Student: The target is the DUF695 domain-containing protein: MGLLDAIFGRTKQVQPNLDALFALPTAALTLEATAQLPPTGVGAVCFRQVEGGPFARLKAEVTTLLGGAEPEEVHDDYGYTWLVVKRQPSQMSELCTDLHAVNSTLEEAGFGPSLLCTTIGLRADDGRRCALVYLYKRGTFYPFAPVDVQRQDRDNALELQVRALVGGDLPIEPDVSRWFPVWGAPGV

The starting minibinder is: SEEEKLIKAGEEALKIYRKYKNTDDIKGLKKEIKKALKKYDGSLEFMDEVYKLFYRLAMEDVNLPKEDIKDAKELAKVLFKLMEEEKNQ

Modelled complex:
């Protein structure tokens, strides 16, 4: 079977514990305190773009669960859709509750096979940027530190530093080959 | 179909990448990939679609063996660099 056949025959593979997202507020505090990387208060859920009426009802349901605050819908050049949620940087527990609700709603509506990742953004005054990325299908996290989206430059040294700092707080993806660069992820 | 053309071009590009991946011959790799893609479609837009194919493969398929994910990521990087070179000519 060719490697490319997997793209067209893909099935739902894993349904990991979304409660892992609630470890993110502690990890964000650690990064702020130890690396001067405070959270931006922006998070996003990424999934493969889906068209049709069921998605419109889904978005309305998500908006209701978020207390009427409609998540921003962003479409990227790769065919992915991002639902963006925002809270104050001091409200990371609330942000992760929102992100959990978005993921759970998509999953319950049958979009679980299309779910890819959930991100929170962190940004230092010195210009360093990082996302903590939750891989939905593996139940693990990895850091992604873009430097220049247009040149596709990333700071691998910062990523390894972040892993070292939050590895006690988060289940970190041990296979570095799966630390996929989510170029253009909102809030990073 | 366009999908079949894209799949066949991607499979050929991957085969070429695997031939070169343990060598230092980056120029030869790029030359052969470019030649192979031209057999199907010579446009920069087609090369971008092949690039996006491997980008999505690397991002979405968490059950692939580690080496297949690594190959997809590295081939995507090669294709990105080729597109940048073509834009600048």
């Amino acid at each position: 079977m060719g490697l490319l056949d997997a793209i067209f025959g893909r099935t739902k593979q894993v349904q990991p514990n979304l409660d892992a997202l609630f470890a993110l507020p502690t990890a964000a505090l650690t990064l702020e305190a130890t690396a001067q990387l405070p959270p931006t208060g922006v998070g996003a859920v990424c999934f493969r773009q889906v068209e049709g009426g069921p998605f419109a009802r889904l978005k309305a349901e998500v908006t209701t669960l978020l207390g009427g605050a409609e998540p921003e819908e962003v479409h990227d050049d790769y065919g992915y859709t991002w639902l963006v949620v925002k809270r104050q940087p001091s409200q990371m527990s609330e942000l992760c509750t929102d992100l959990h609700a978005v993921n759970s709603t998509l999953e319950e509506a049958g979009f679980g096979p299309s779910l890819l990742c959930t991100t929170i953004g962190l940004r230092a005054d010195d210009g360093r940027r990082c996302a903590l990325v939750y891989l939905y299908k593996r139940g693990t996290f990895y850091p992604f530190a873009p430097v220049d989206v247009q040149r596709q430059d990333r700071d691998n040294a910062l990523e390894l530093q972040v892993r070292a700092l939050v590895g006690g707080d988060l289940p970190i993806e041990p296979d570095v080959s799966r630390w996929f660069p989510v170029w253009g992820a909102p809030g990073v | 179909s366009e999908e079949e053309k894209l799949i066949k071009a991607g499979e050929e590009a991957l085969k070429i990448y695997r031939k070169y991946k343990n060598t230092d011959d980056i120029k030869g790799l790029k030359k052969e990939i470019k030649k192979a893609l031209k057999k199907y479609d010579g446009s920069l837009e087609f090369m971008d679609e092949v690039y996006k194919l491997f980008y999505r493969l690397a991002m979405e398929d968490v059950n692939l063996p580690k080496e297949d994910i690594k190959d997809a990521k590295e081939l995507a990087k090669v294709l990105f660099k080729l597109m940048e070179e073509e834009k600048n000519q």

Tutor: All the structures here, and every verdict on whether a change helps, hurts or leaves binding alone, are computed rather than measured.

Student: The binder's Tyr55 rests against target Tyr78, Tyr80 and Phe180 and hydrogen-bonds to the Pro181 backbone, while its Leu57 touches target Leu3 and Ile7. With Y55R and L57I, does it hold on any differently?

Tutor: Yes, its predicted hold is far weaker, so the start remains our reference, the best design so far. No reliable bound structure emerges, and neither change can be blamed alone.

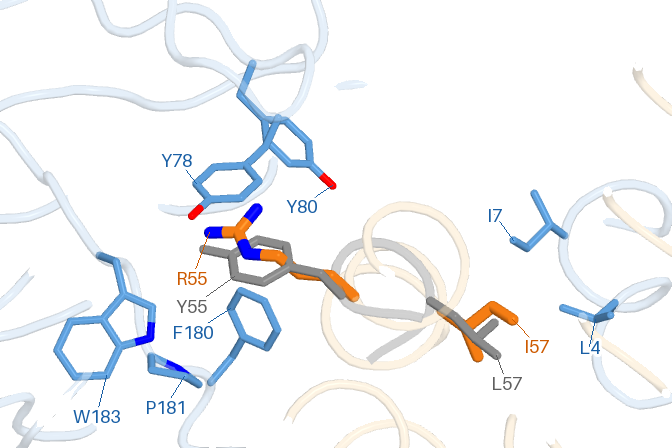
Y55R and L57I near target Ile7, Tyr78, Tyr80 and Phe180, with old side chains gray, new ones orange and target residues blue. These views use one predicted model apiece and draw its polar contacts as dashes; a bond that most other predictions lack is treated as absent in the text.

Student: Met59, in the binder's third helix, touches target Tyr80, Leu116 and Phe180. True or false: M59F strengthens predicted binding.

Tutor: True, and this candidate becomes the reference. Phe59 keeps those partners and adds target Cys117 and Val182. A broad, rigid ring probably fills this hydrophobic pocket better than flexible methionine.

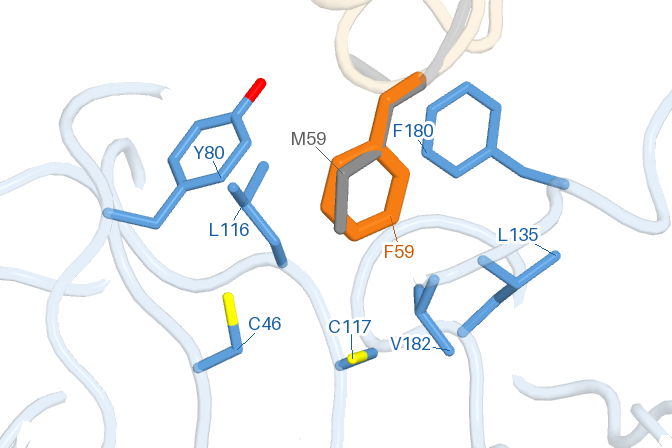
M59F among target Tyr80, Leu116, Cys117, Phe180 and Val182.

Student: Binder Asp61 forms a salt bridge with target Arg10. Binder Lys73 hydrogen-bonds to the target's Ser177 backbone and lies near its Arg154. What's the likely effect of D61G with K73N?

Tutor: A predicted gain, and both are carried forward. Gly61 gives up the bridge and only grazes target Arg178, while Asn73 keeps the backbone bond without putting a positive charge beside Arg154. Less repulsion may help, but the two contributions cannot be separated.

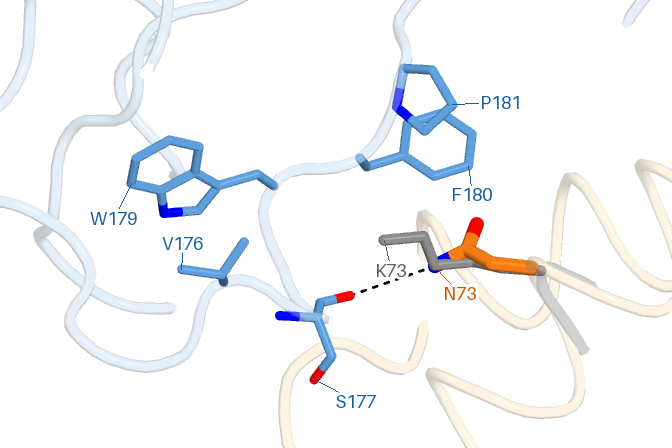
K73N beside target Val176, Ser177 and Trp179.

Student: Binder Tyr55 still lies against target Tyr78, Tyr80 and Phe180. Does swapping in Y55V alter the hold?

Tutor: Yes, the modelled hold weakens, so tyrosine stays. Val55 touches Tyr78 and Phe180 but misses Tyr80. A short, branched side chain seems to cover too little of this aromatic surface.

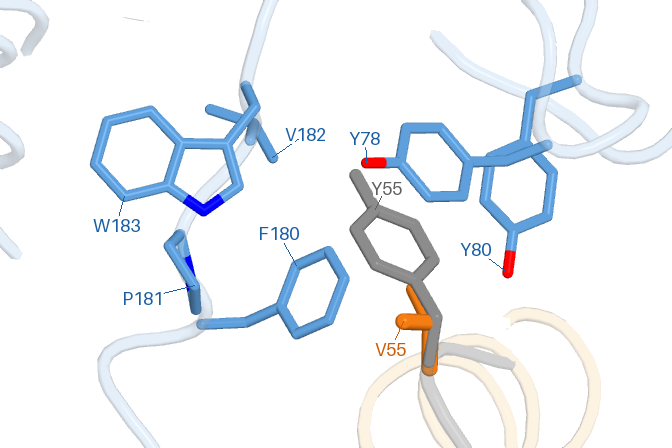
Y55V facing target Tyr78, Tyr80 and Phe180.

Student: Phe80, in the binder's fourth helix, leans on target Arg151 and Gln152. True or false: F80W improves computed binding.

Tutor: False; it is essentially unchanged, and the reference stands. Trp80 keeps Gln152 and trades Arg151 for target Gln150, hydrogen-bonding to its backbone. The exchange appears to come out even.

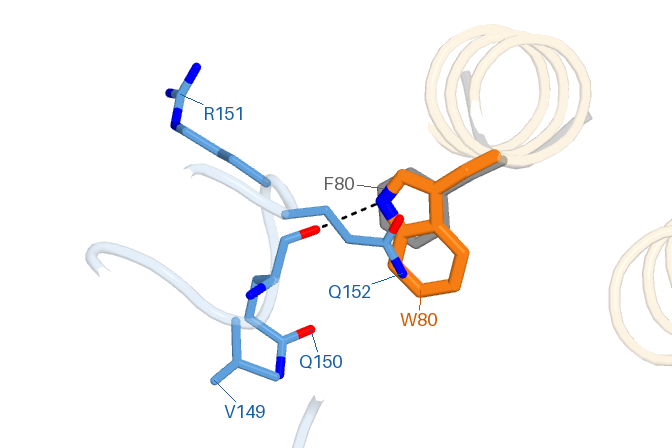
F80W alongside target Gln150, Arg151 and Gln152.

Student: Val62, in a binder loop, touches target Arg138, and its backbone hydrogen-bonds to target Arg178. What should we expect from V62I?

Tutor: Binding is predicted to improve, making this the new reference. Ile62 retains both interactions and now also nestles against target Leu135 and Arg178. Its extra carbon plausibly fills spare room without disturbing the backbone bond.

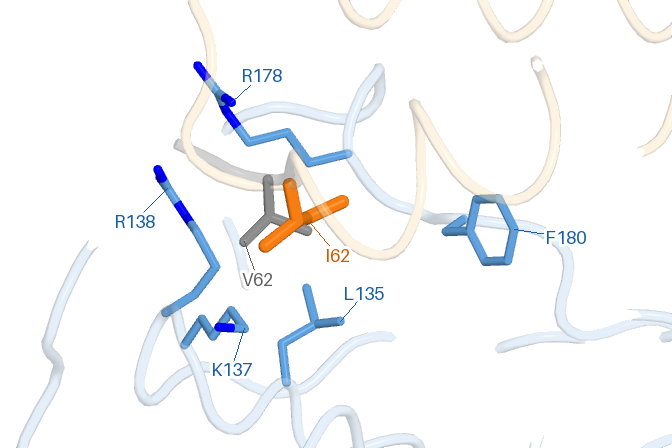
V62I near target Leu135, Arg138 and Arg178.

Student: Binder Phe59 now contacts target Cys46, Tyr80, Leu116, Cys117, Phe180 and Val182. Binder Lys66 touches target Ser177 and forms a salt bridge with Asp175. Do F59M and K66D together shift the hold?

Tutor: Yes, it is predicted to loosen, so neither is kept. Met59 misses Cys46, and Asp66 pairs with target Arg178 but brings a like charge close to Asp175. The earlier M59F result suggests that losing the ring costs something; the share due to K66D is unclear.

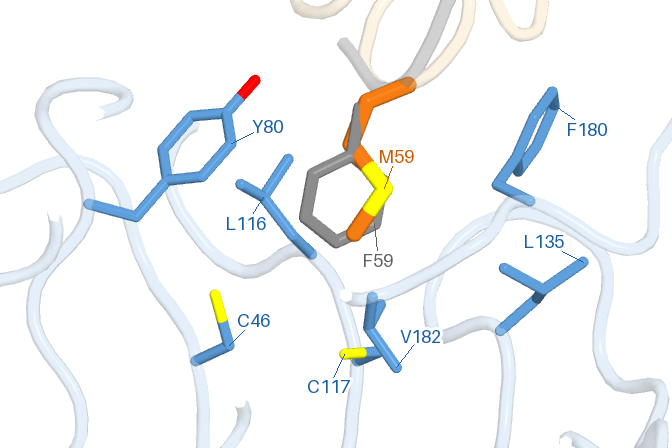
F59M amid target Cys46, Tyr80, Leu116 and Phe180.

Student: Ile69, in the binder's fourth helix, only brushes target Ser177 and Arg178. True or false: I69V tightens modelled binding.

Tutor: False; it weakens in the prediction, and isoleucine stays. Val69 brushes the same residues. Binder Asn63 loses a hydrogen bond to target Arg138, but the contacts at position 69 itself don't explain the result.

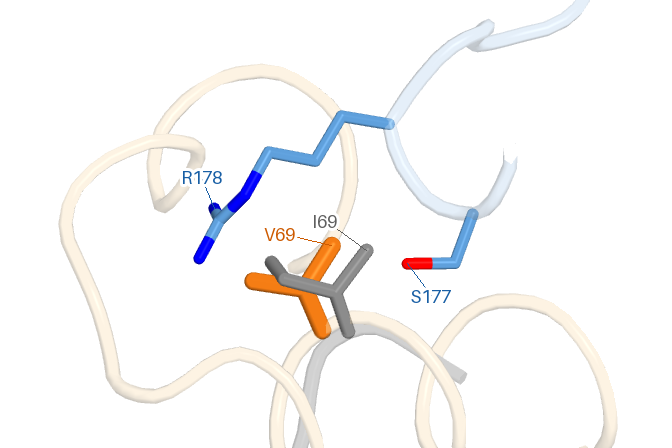
I69V next to target Ser177 and Arg178.

Student: Besides touching target Tyr78, Tyr80 and Phe180, binder Tyr55 now hydrogen-bonds to the backbone of target Pro181 and Trp183. What's the likely effect of Y55R alone?

Tutor: No real change is predicted, so the reference keeps tyrosine. Arg55 retains Tyr78, Phe180 and the Pro181 bond, probably because it too is long, with a flat end that donates hydrogen bonds. That casts suspicion on L57I, or the combination, in the first candidate, though the reference was different then.

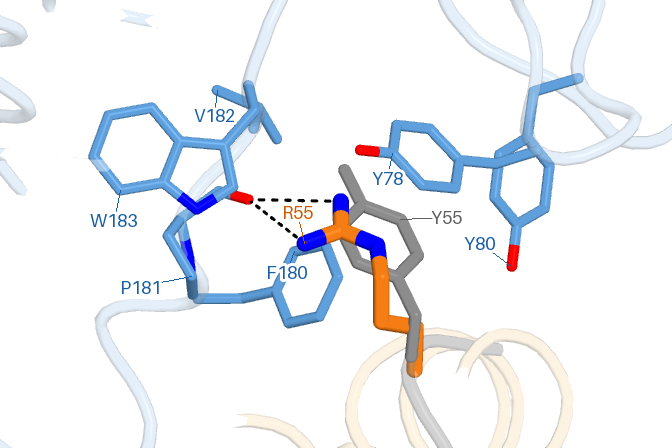
Y55R beside target Tyr78, Phe180 and Pro181.

Student: Leu14, in the binder's first helix, touches target Leu3. If we swap in L14F, is the hold any different?

Tutor: Not really; computed binding is about the same, and the change is not adopted. Phe14 makes no consistent contact with the target, which suggests this position contributes little.

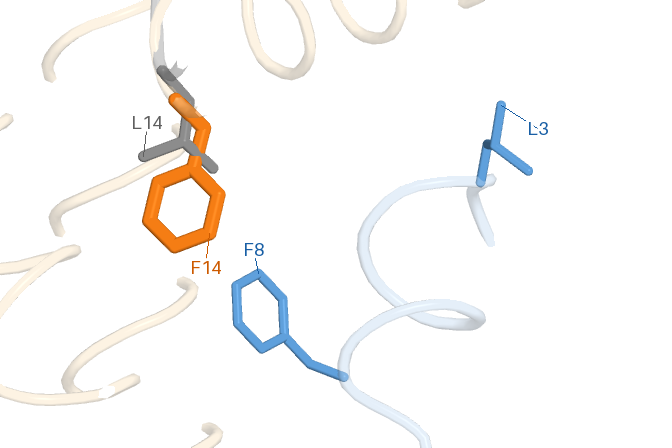
L14F near target Leu3 and Phe8.

Student: Binder Phe59 occupies the pocket around target Leu116, Cys117 and Phe180. True or false: F59V strengthens predicted binding.

Tutor: False; it is predicted to be far weaker, so phenylalanine remains. Val59 reaches only Phe180. Valine is hydrophobic too, but presumably so short that it leaves most of the pocket empty.

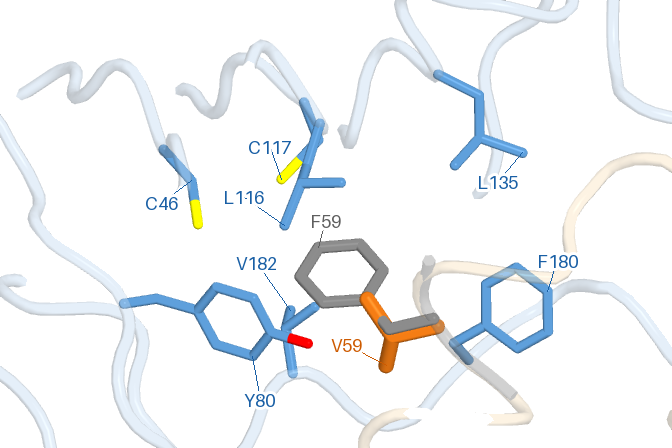
F59V among target Cys46, Leu116, Cys117 and Phe180.

Student: Arg56, in the binder's third helix, lies against target Tyr80. What is R56W likely to do?

Tutor: A loss in binding is expected, and arginine stays. Trp56 keeps Tyr80 and hydrogen-bonds to the target's Tyr78 backbone. However, binder Lys52 no longer rests on target Asp77 and Tyr78, and binder Tyr55 loses its bond to target Pro181. The bulky ring may unsettle its neighbours.

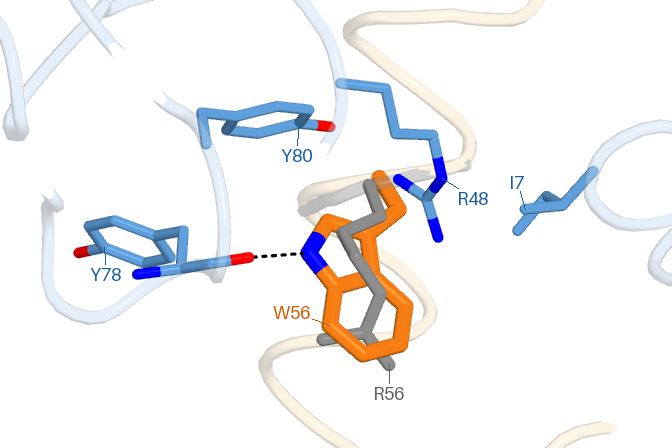
R56W facing target Arg48, Tyr78 and Tyr80.

Student: Binder Tyr55 spans target Tyr78, Tyr80 and Phe180 and bonds to the nearby backbone, while binder Phe59 fills the adjoining pocket. Does Y55F with F59Y affect the hold?

Tutor: Yes, the modelled hold drops sharply, and neither is kept. Phe55, lacking the hydroxyl, loses the backbone bonds and touches only Tyr78. Tyr59 loses target Cys46 and Cys117. A hydroxyl may be useful at 55 and unwelcome in the hydrophobic pocket, but this pair doesn't isolate either effect.

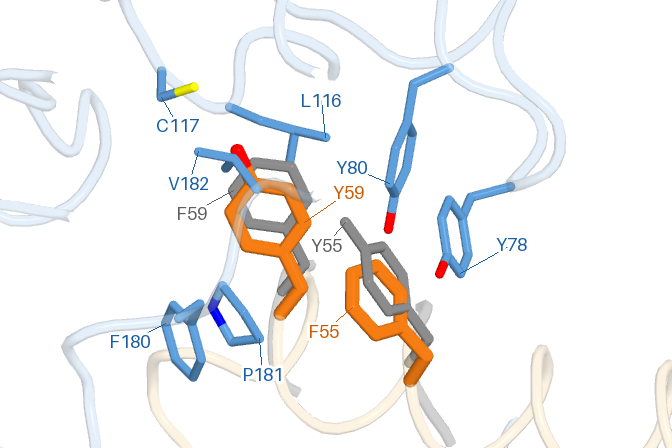
Y55F and F59Y near target Tyr78, Tyr80, Leu116 and Phe180.

Student: Binder Glu60 forms a salt bridge with target Arg48, hydrogen-bonds to Tyr80 and touches Leu116, while binder Tyr55 covers the aromatic patch. True or false: Y55V with E60W improves predicted binding.

Tutor: False; the prediction is far worse, and the reference stands. The bound arrangement is too uncertain to read contacts from. Y55V was unfavorable alone, and tryptophan cannot form the salt bridge, so both may contribute.

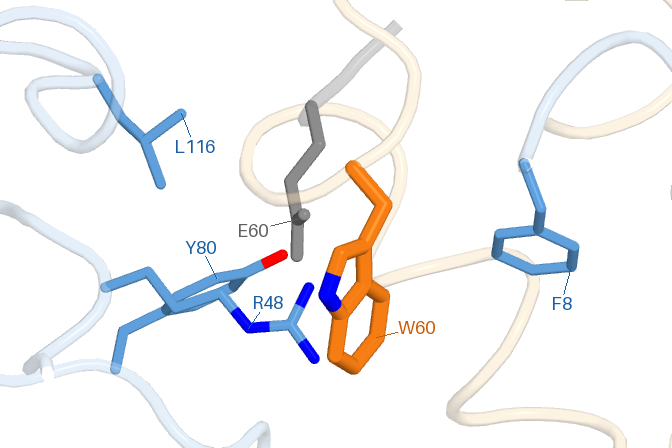
E60W, laid onto the reference's pose, beside target Arg48, Tyr80 and Leu116.

Student: Asn63, in the binder's loop, hydrogen-bonds to target Arg138 and the backbone of target Lys137. What's the likely effect of N63F?

Tutor: A predicted loss, so asparagine stays. Phe63 touches target Lys12, Val14 and Lys137, but its ring can make neither hydrogen bond, and binder Ile62 no longer nestles against target Leu135 and Arg178. The new contacts apparently don't repay those losses.

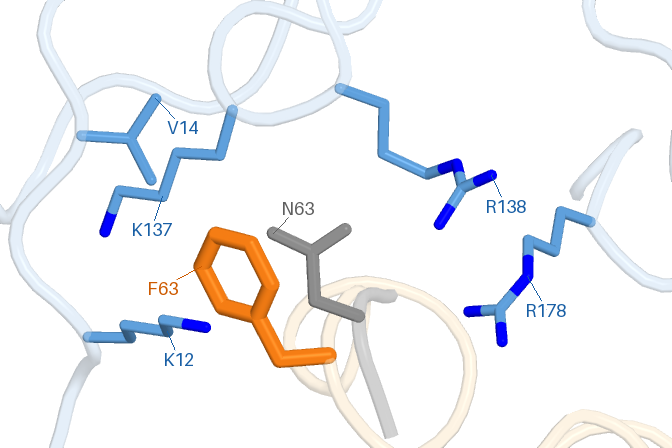
N63F near target Lys12, Val14, Lys137 and Arg138.

Student: Which candidate is best overall?

Tutor: The one carrying M59F, D61G, V62I and K73N, which is predicted to bind far better than the start: SEEEKLIKAGEEALKIYRKYKNTDDIKGLKKEIKKALKKYDGSLEFMDEVYKLFYRLAFEGINLPKEDIKDANELAKVLFKLMEEEKNQ

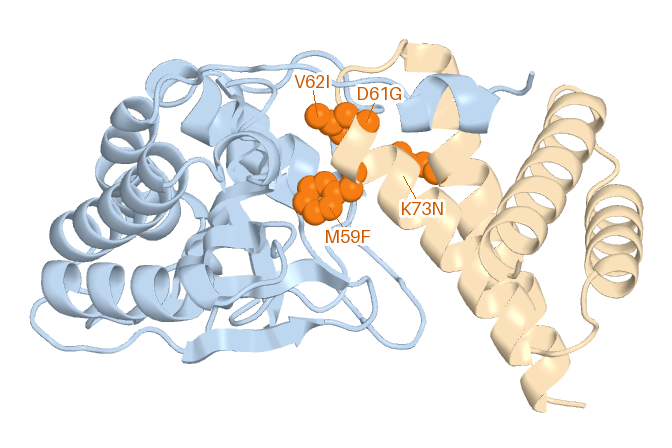
The whole final complex, with the target pale blue, the binder pale orange and side chains that differ from the start as orange spheres.

Student: So what does this target want from a binder?

Tutor: The predictions favor an interface carried by the binder's third helix and the following loop. Position 59 wants a large, nonpolar ring in the pocket around target Leu116, Cys117 and Phe180. Position 55 wants a long side chain that lies across the target's aromatic rings and hydrogen-bonds to its backbone, either tyrosine or arginine. In the loop, they favor Ile62 reaching target Leu135, and polar Asn63 bonding to target Lys137 and Arg138.

Binder Gly61 and Asn73 are favored as a pair, and Arg56 and Ile69 are worth keeping. So, probably, are Leu57 and the salt-bridging Glu60 and Lys66, though that evidence comes only from paired changes. The predictions argue against valine at binder positions 55, 59 or 69 and against bulky rings at 56 or 63, while larger side chains at 14 and 80 bring no clear benefit.